# Fitting a minibinder to the strands of ApaG

The surface this binder covers is mostly beta strand, with exposed aromatic and aliphatic side chains bordered by charged ones. It belongs to ApaG, annotated as a Co2+/Mg2+ efflux protein, from a Planctomycetota bacterium.

Target sequence: MGLRVRAEAQYLAGESDPNRDRFFFVYRIRIENSGSVAAKLLSRRWMILDANNRREEVVGEGVVGKQPVLAPGGIFEYISYCPLRTSWGTMEGAYSFASAEGGDFQVQVGRFYLVPEGGNQIVRESRRA

The 72-residue minibinder meets this surface mainly through its second and third helices and the loop after its first.

Starting binder: NEKEKEKLYKKFIKKMKKIQKEAEKEGLNLDDDEDFIKSIIASFDVEEYKWMLKSIERAMLRIVKQHVEEKQ

Folding the sequences together gives this model.
Amino acid sequence: MGLRVRAEAQYLAGESDPNRDRFFFVYRIRIENSGSVAAKLLSRRWMILDANNRREEVVGEGVVGKQPVLAPGGIFEYISYCPLRTSWGTMEGAYSFASAEGGDFQVQVGRFYLVPEGGNQIVRESRRA
Amino acid sequence: NEKEKEKLYKKFIKKMKKIQKEAEKEGLNLDDDEDFIKSIIASFDVEEYKWMLKSIERAMLRIVKQHVEEKQ
Repeated sequence: MGLRVRAEAQYLAGESDPNRDRFFFVYRIRIENSGSVAAKLLSRRWMILDANNRREEVVGEGVVGKQPVLAPGGIFEYISYCPLRTSWGTMEGAYSFASAEGGDFQVQVGRFYLVPEGGNQIVRESRRA
Repeated sequence: NEKEKEKLYKKFIKKMKKIQKEAEKEGLNLDDDEDFIKSIIASFDVEEYKWMLKSIERAMLRIVKQHVEEKQ
């Protein structure tokens, strides 16, 4: 499978208030199908961990209210947010897809960091469950 | 306080749907994060909840504005 997921995070200082433990991040996701088979994004799961090891989980159907179909060569990008009560934290998770050839599979998104000075990029290949 | 959060949420969602629509016209997909609000920040006190919703709105508007300006 040629599905790749890139995740980048950005700290928004103007929307944050460190004196009140309010640290606001946005993250940008780019999903690219560099393979030869179309796939439909079904759901996502995120695990969010702050600097105090407090865990939060977000699970939902689709992304941004959509279940996009990525044809070969297709790209889908979206932006979301992650507020933290600590100055840094991490995100990791997975997307579930349905292959046009049949069957469901997951694409893992390895841990990326939410830090005040820039973001991290993660590139992952698709992995069948 | 739960009634106040519900009023804030309803106003927020209406605004976010408009922002999402404008973003889509410009080729941007912005999350309205209904799942996130329901699962994670629902337990915030009213002031923190209000701060969160306002921060999301401002961030999304800034992102759309920057995107439109870069296309010009």

Every structure here is computed, and each verdict on binding comes from scoring a modelled interface rather than from measurement. In each round, a script makes substitutions in the baseline, the best design so far. Substituted residues always belong to the binder.

## Round 1: L28→V + A59→L

Loop residue L28 only grazes the target's I79, while A59, on the third helix, rests against target F24. Predicted affinity decreases with the pair. V28 stays marginal, and L59 reaches target L12 as well as F24. The added contact does not explain the decline.

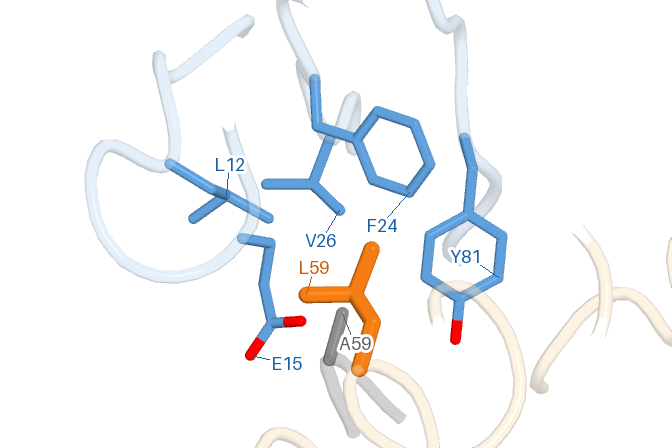
A59→L near target L12, F24 and V26, with the old side chain gray, the new one orange and target residues blue. Each close-up shows one of several predicted models, with close polar atoms joined by dashes; the description keeps to bonds found in a majority of the models.

## Round 2: W51→N

W51, on the third helix, lies against the target's R22. Asparagine leaves predicted affinity about the same, so the baseline stands. N51 hardly reaches that arginine, which suggests this packing contributes little in the starting design.

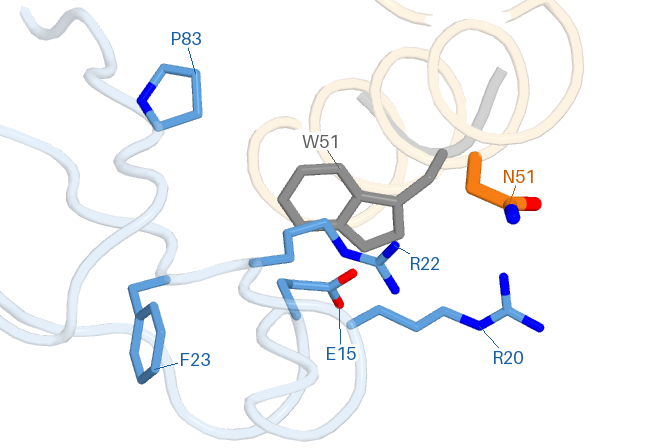
W51→N beside target E15, R22 and F23.

## Round 3: D33→N + F36→E

Loop residue D33 hydrogen-bonds to target S80 and leans on Y81. On the second helix, F36 nestles among the target's I48, V58, Y81 and P83. The variant is level by the score and is not kept.

N33 adds a hydrogen bond to the backbone of target Y81, while E36 retains target V58 and bonds to Y27. New polar contacts may offset the lost aromatic packing.

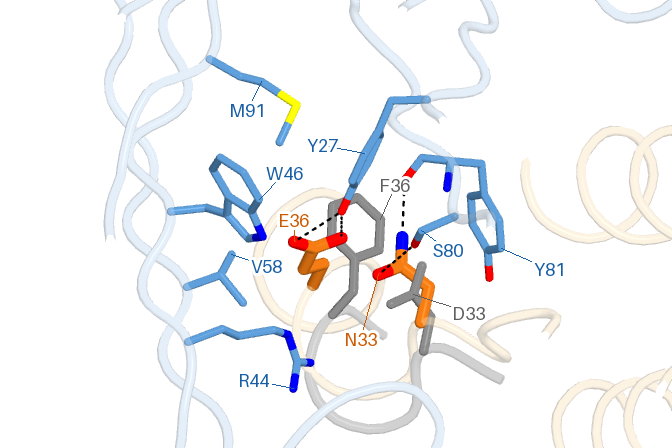
D33→N + F36→E among target Y27, V58, S80 and Y81.

## Round 4: D31→S + D35→R

In the loop, D31 pairs backbone to backbone with target I79, hydrogen-bonds to S80 and touches V64. D35, on the second helix, forms a salt bridge with target R44. Expected affinity holds steady, and the baseline stays.

S31 preserves both hydrogen bonds, which may be why it is tolerated. R35 trades the salt bridge for a bond to the backbone of target V59.

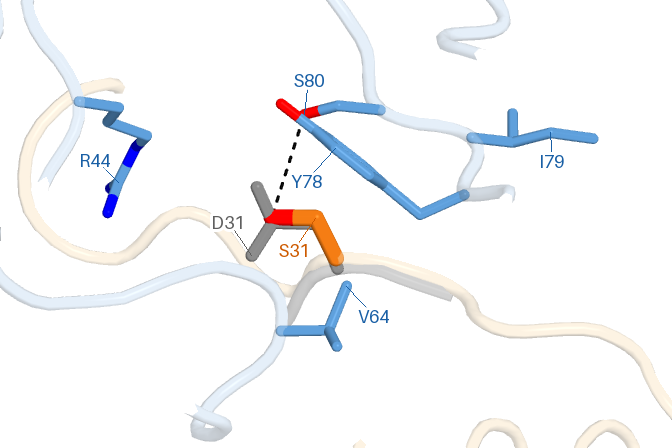
D31→S with target V64, I79 and S80.

## Round 5: F44→Y

The binder's F44, in the loop between its second and third helices, just brushes target R85. Tyrosine is expected to enhance affinity, and it joins the baseline.

Y44 now lies against that arginine, and elsewhere the binder's W51 gains a hydrogen bond to the backbone of target E15. A ring with a polar tip plausibly suits this charged border better than a purely greasy one.

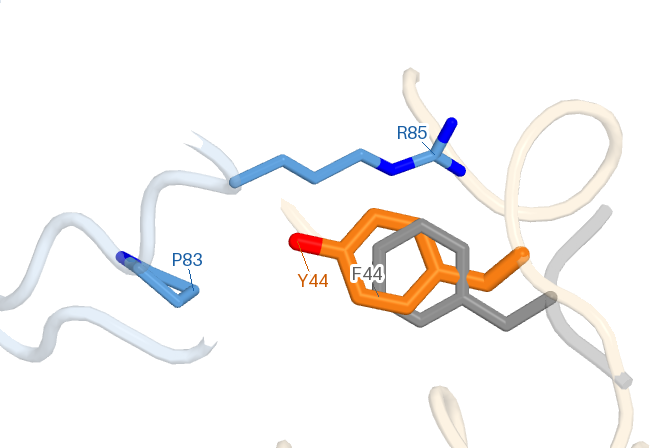
F44→Y next to target P83 and R85.

## Round 6: E24→R + D35→E

Both original residues form salt bridges: E24, on the first helix, with target K66, and D35 with target R44. The result is a comparable predicted binder and is set aside.

Both bridges disappear, but the binder's D33 picks up one with target R44. One acid may be standing in for another.

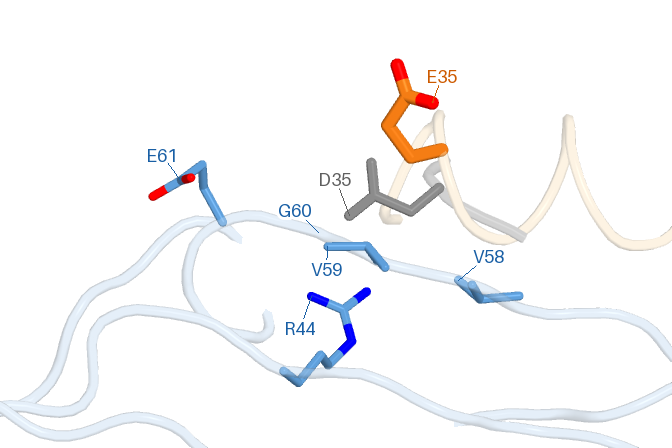
D35→E near target R44 and V59.

## Round 7: F36→L + M52→F

F36 currently touches the target's I48, V58 and P83, and M52, on the third helix, touches only P83. Together the substitutions are predicted to boost binding, and both are carried forward.

L36 sits against target V58 and Y81, while F52 spans target F24, Y81 and P83. The binder's D32 and D33 also gain backbone hydrogen bonds to target Y81. The new ring probably fills this aromatic patch more fully, with leucine making room, though the two effects cannot be separated here.

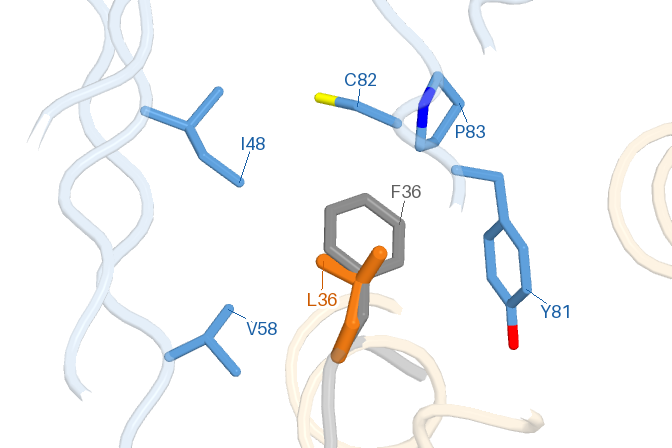
F36→L among target I48, V58, Y81 and P83.

## Round 8: L36→E + A59→P

L36 contacts target V58 and Y81, and A59 contacts target F24. This variant is far inferior by the score. No reliable bound arrangement emerges, so there are no new contacts to read.

Proline lacks the backbone NH that a helix relies on, making it the likelier culprit. Glutamate at 36 was tolerated in round 3, albeit with different neighbours.

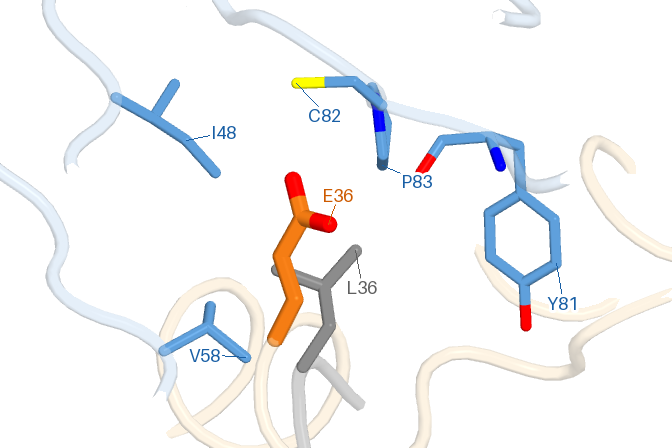
L36→E with target V58, Y81 and P83.

## Round 9: L36→R

Here the leucine resting on target V58 and Y81 changes alone. Arginine is expected to reduce affinity, so leucine stays.

R36 touches target I48 and V58, forms a salt bridge with E56 and bonds to the backbone of P83. However, target Y81 loses both its packing with this position and its hydrogen bonds to the binder's D32 and D33 backbone. Those losses seem to outweigh the new charge pair.

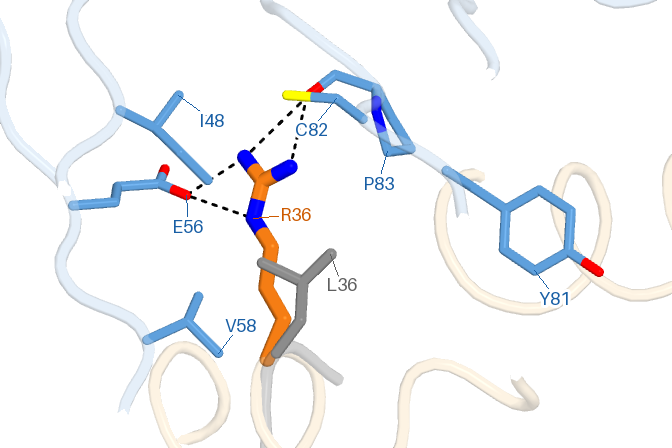
L36→R among target E56, V58, Y81 and P83.

## Round 10: D31→G

D31 holds the loop against the target's V64, I79 and S80. With glycine, the design is a poorer predicted binder.

G31 makes only glancing contacts, and even its backbone pairing with target I79 is gone. Since serine preserved that pairing, the likely problem is that glycine, flexible and without a side chain, lets the loop drift from the strand.

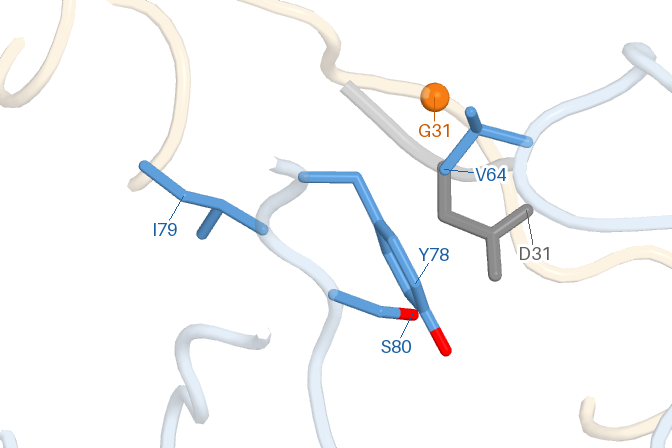
D31→G beside target V64, I79 and S80.

## Round 11: D35→K + L36→T

These second-helix neighbours have different partners, with D35 bridging to target R44 and L36 covering target V58 and Y81. Changing both is predicted to diminish binding.

K35 finds no stable partner. T36 bonds to target R44 and keeps V58 but leaves Y81, which also loses its bond to the binder's D32. Position 35 tolerated earlier changes, so suspicion falls more on the loss of leucine.

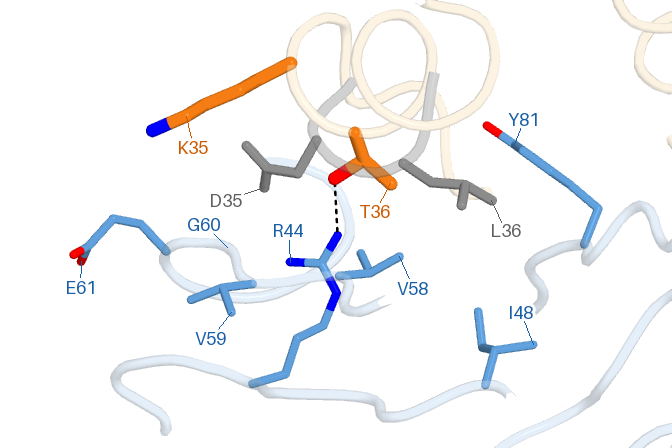
D35→K + L36→T near target R44, V58 and Y81.

## Round 12: D35→E + L36→S

The same salt bridge to target R44 and packing against V58 and Y81 are in play. Predicted affinity decreases, and the baseline is retained.

E35 makes no lasting contact, and S36 offers only a hydrogen bond to target R44. Because E35 was tolerated in round 6, serine's failure to replace leucine's packing is the more plausible cause.

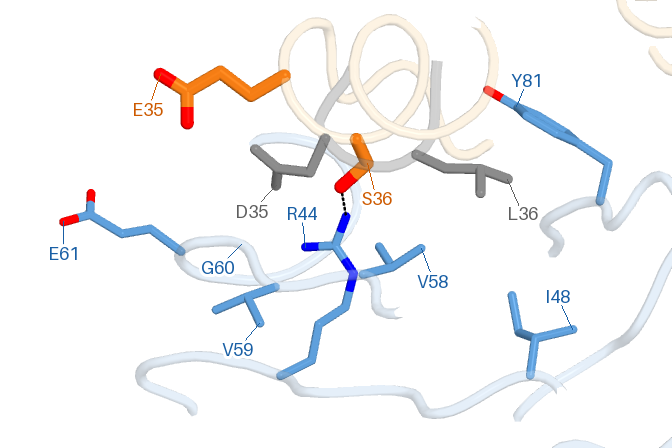
D35→E + L36→S near target R44, V58 and Y81.

## Round 13: F52→N

F52 lies across the target's F24, Y81 and P83. The asparagine variant is inferior by the score.

N52 scarcely reaches target P83, and the binder's adjacent W51 loses its hold on target E15, F24 and P83. This single substitution suggests that the phenyl ring both covers the hydrophobic patch and helps seat its neighbour.

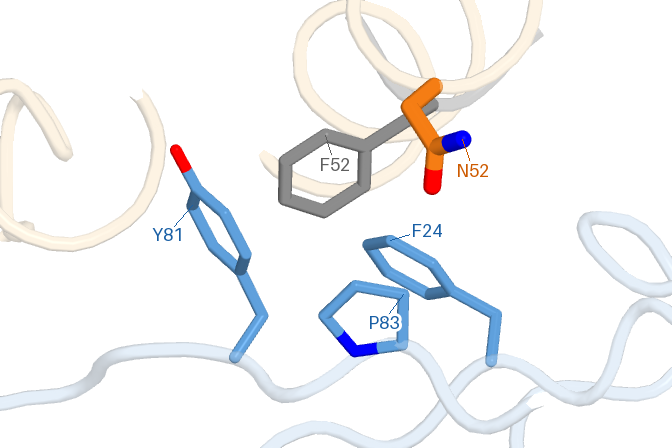
F52→N facing target F24, Y81 and P83.

## Round 14: L30→A + I63→L

L30 in the loop and I63 on the third helix both press against target I79. Predicted affinity decreases sharply when they change.

Both replacements still touch I79, and L63 adds target V26, but the binder's D32 and D33 lose their backbone bonds to target Y81, and D33 its bridge to target R44. Perhaps the original side chains brace the loop, although neither substitution can be blamed alone.

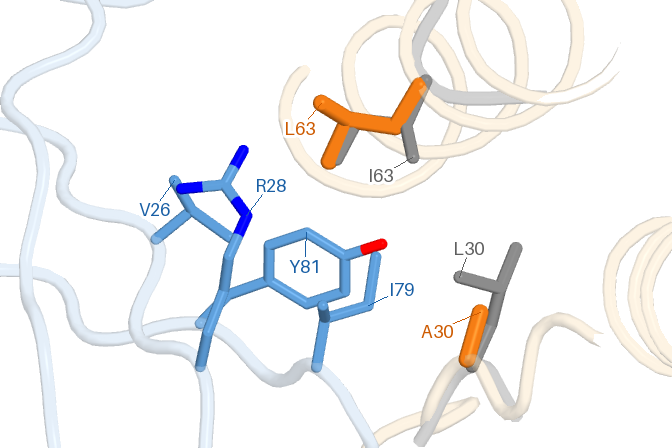
L30→A + I63→L around target V26, I79 and Y81.

## Round 15: D31→W + L36→V

D31 hydrogen-bonds to the target's I79 and S80, while L36 meets its V58 and Y81. The combination makes a much poorer predicted binder.

W31 lies against target V63 and Y78 without either hydrogen bond, and V36 only skims target R44 and V58. The bulky ring may pull the loop out of register while the shorter valine weakens nearby packing.

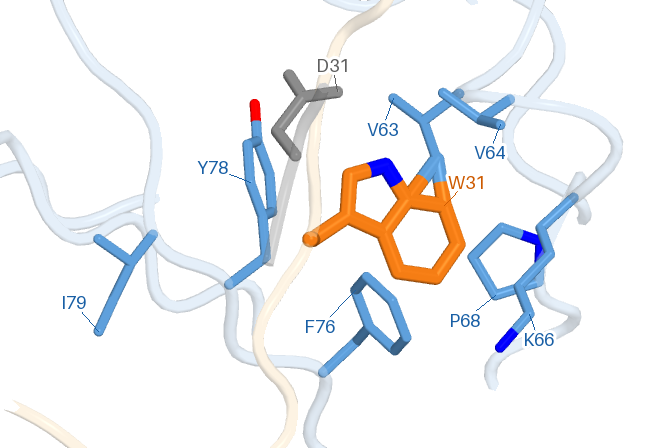
D31→W among target V63, V64, Y78 and I79.

## Round 16: W51→Y + F52→V

In this baseline, W51 bonds to the backbone of target E15 and touches R22, F24 and P83. F52 covers target F24, Y81 and P83. The pair is expected to reduce affinity and is dropped.

Y51 keeps target E15 and R22, and V52 keeps only P83. Neither reaches the target's F24 or Y81, so thinner coverage of those rings is the probable cost, as in round 13.

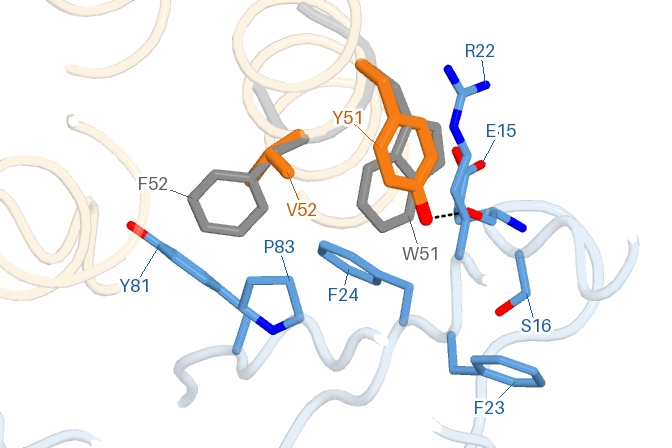
W51→Y + F52→V with target E15, R22, F24, Y81 and P83.

## Round 17: S39→I + I56→A

S39, on the second helix, hydrogen-bonds to target E56. The binder's I56, on the third, sits against target F24 and Y81. Predicted affinity increases, and this variant becomes the baseline.

I39 exchanges the hydrogen bond for nonpolar contact with target V58, while A56 still touches both target rings. Isoleucine may bury more of the strand, and alanine may let the helix settle closer, but neither was tried alone.

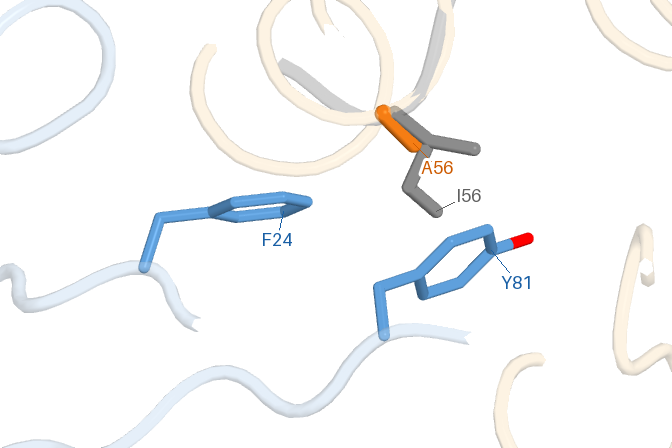
I56→A against target F24 and Y81.

## What the predictions favor on ApaG

The best design comes from round 17 and carries F36→L + S39→I + F44→Y + M52→F + I56→A. It is far superior to the start by the score, and its interface is modelled with confidence.

Final binder: NEKEKEKLYKKFIKKMKKIQKEAEKEGLNLDDDEDLIKIIIASYDVEEYKWFLKSAERAMLRIVKQHVEEKQ

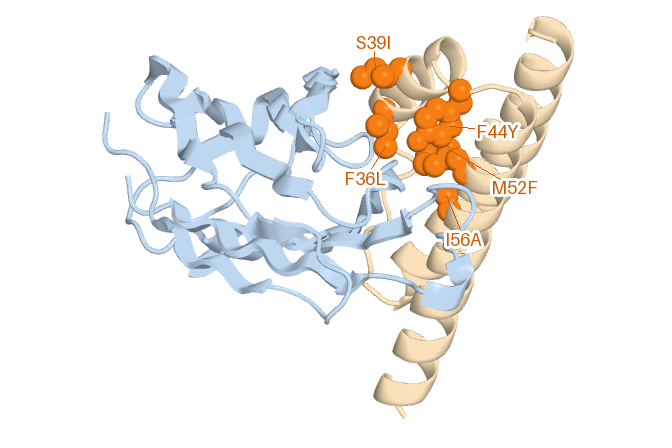
The final complex, with ApaG pale blue, the binder pale orange and side chains that differ from the start as orange spheres.

The predictions favor a loop held against the target strand around I79, S80 and Y81. Binder residues N29 and D31 supply the backbone pairing, and position 31 suits a small hydrogen-bonding side chain such as aspartate or serine. Designs with glycine or tryptophan there lose the pairing. The binder's L30 and I63 are best retained, since changing them together carries a large predicted cost.

They also favor well-fitted hydrophobic cover for the target's F24, V58, Y81 and P83. On the binder, that means phenylalanine at 52, leucine at 36, and isoleucine at 39 combined with alanine at 56. At the border, tyrosine at binder position 44 suits target R85, whereas the salt bridges from binder positions 24 and 35 appear more negotiable.

The models argue against small side chains at binder position 52, arginine at 36 and, less certainly, small residues at 36 or proline within the third helix. Above all, they disfavor gaining a new contact at the expense of the loop's pairing or the packing around the target's Y81.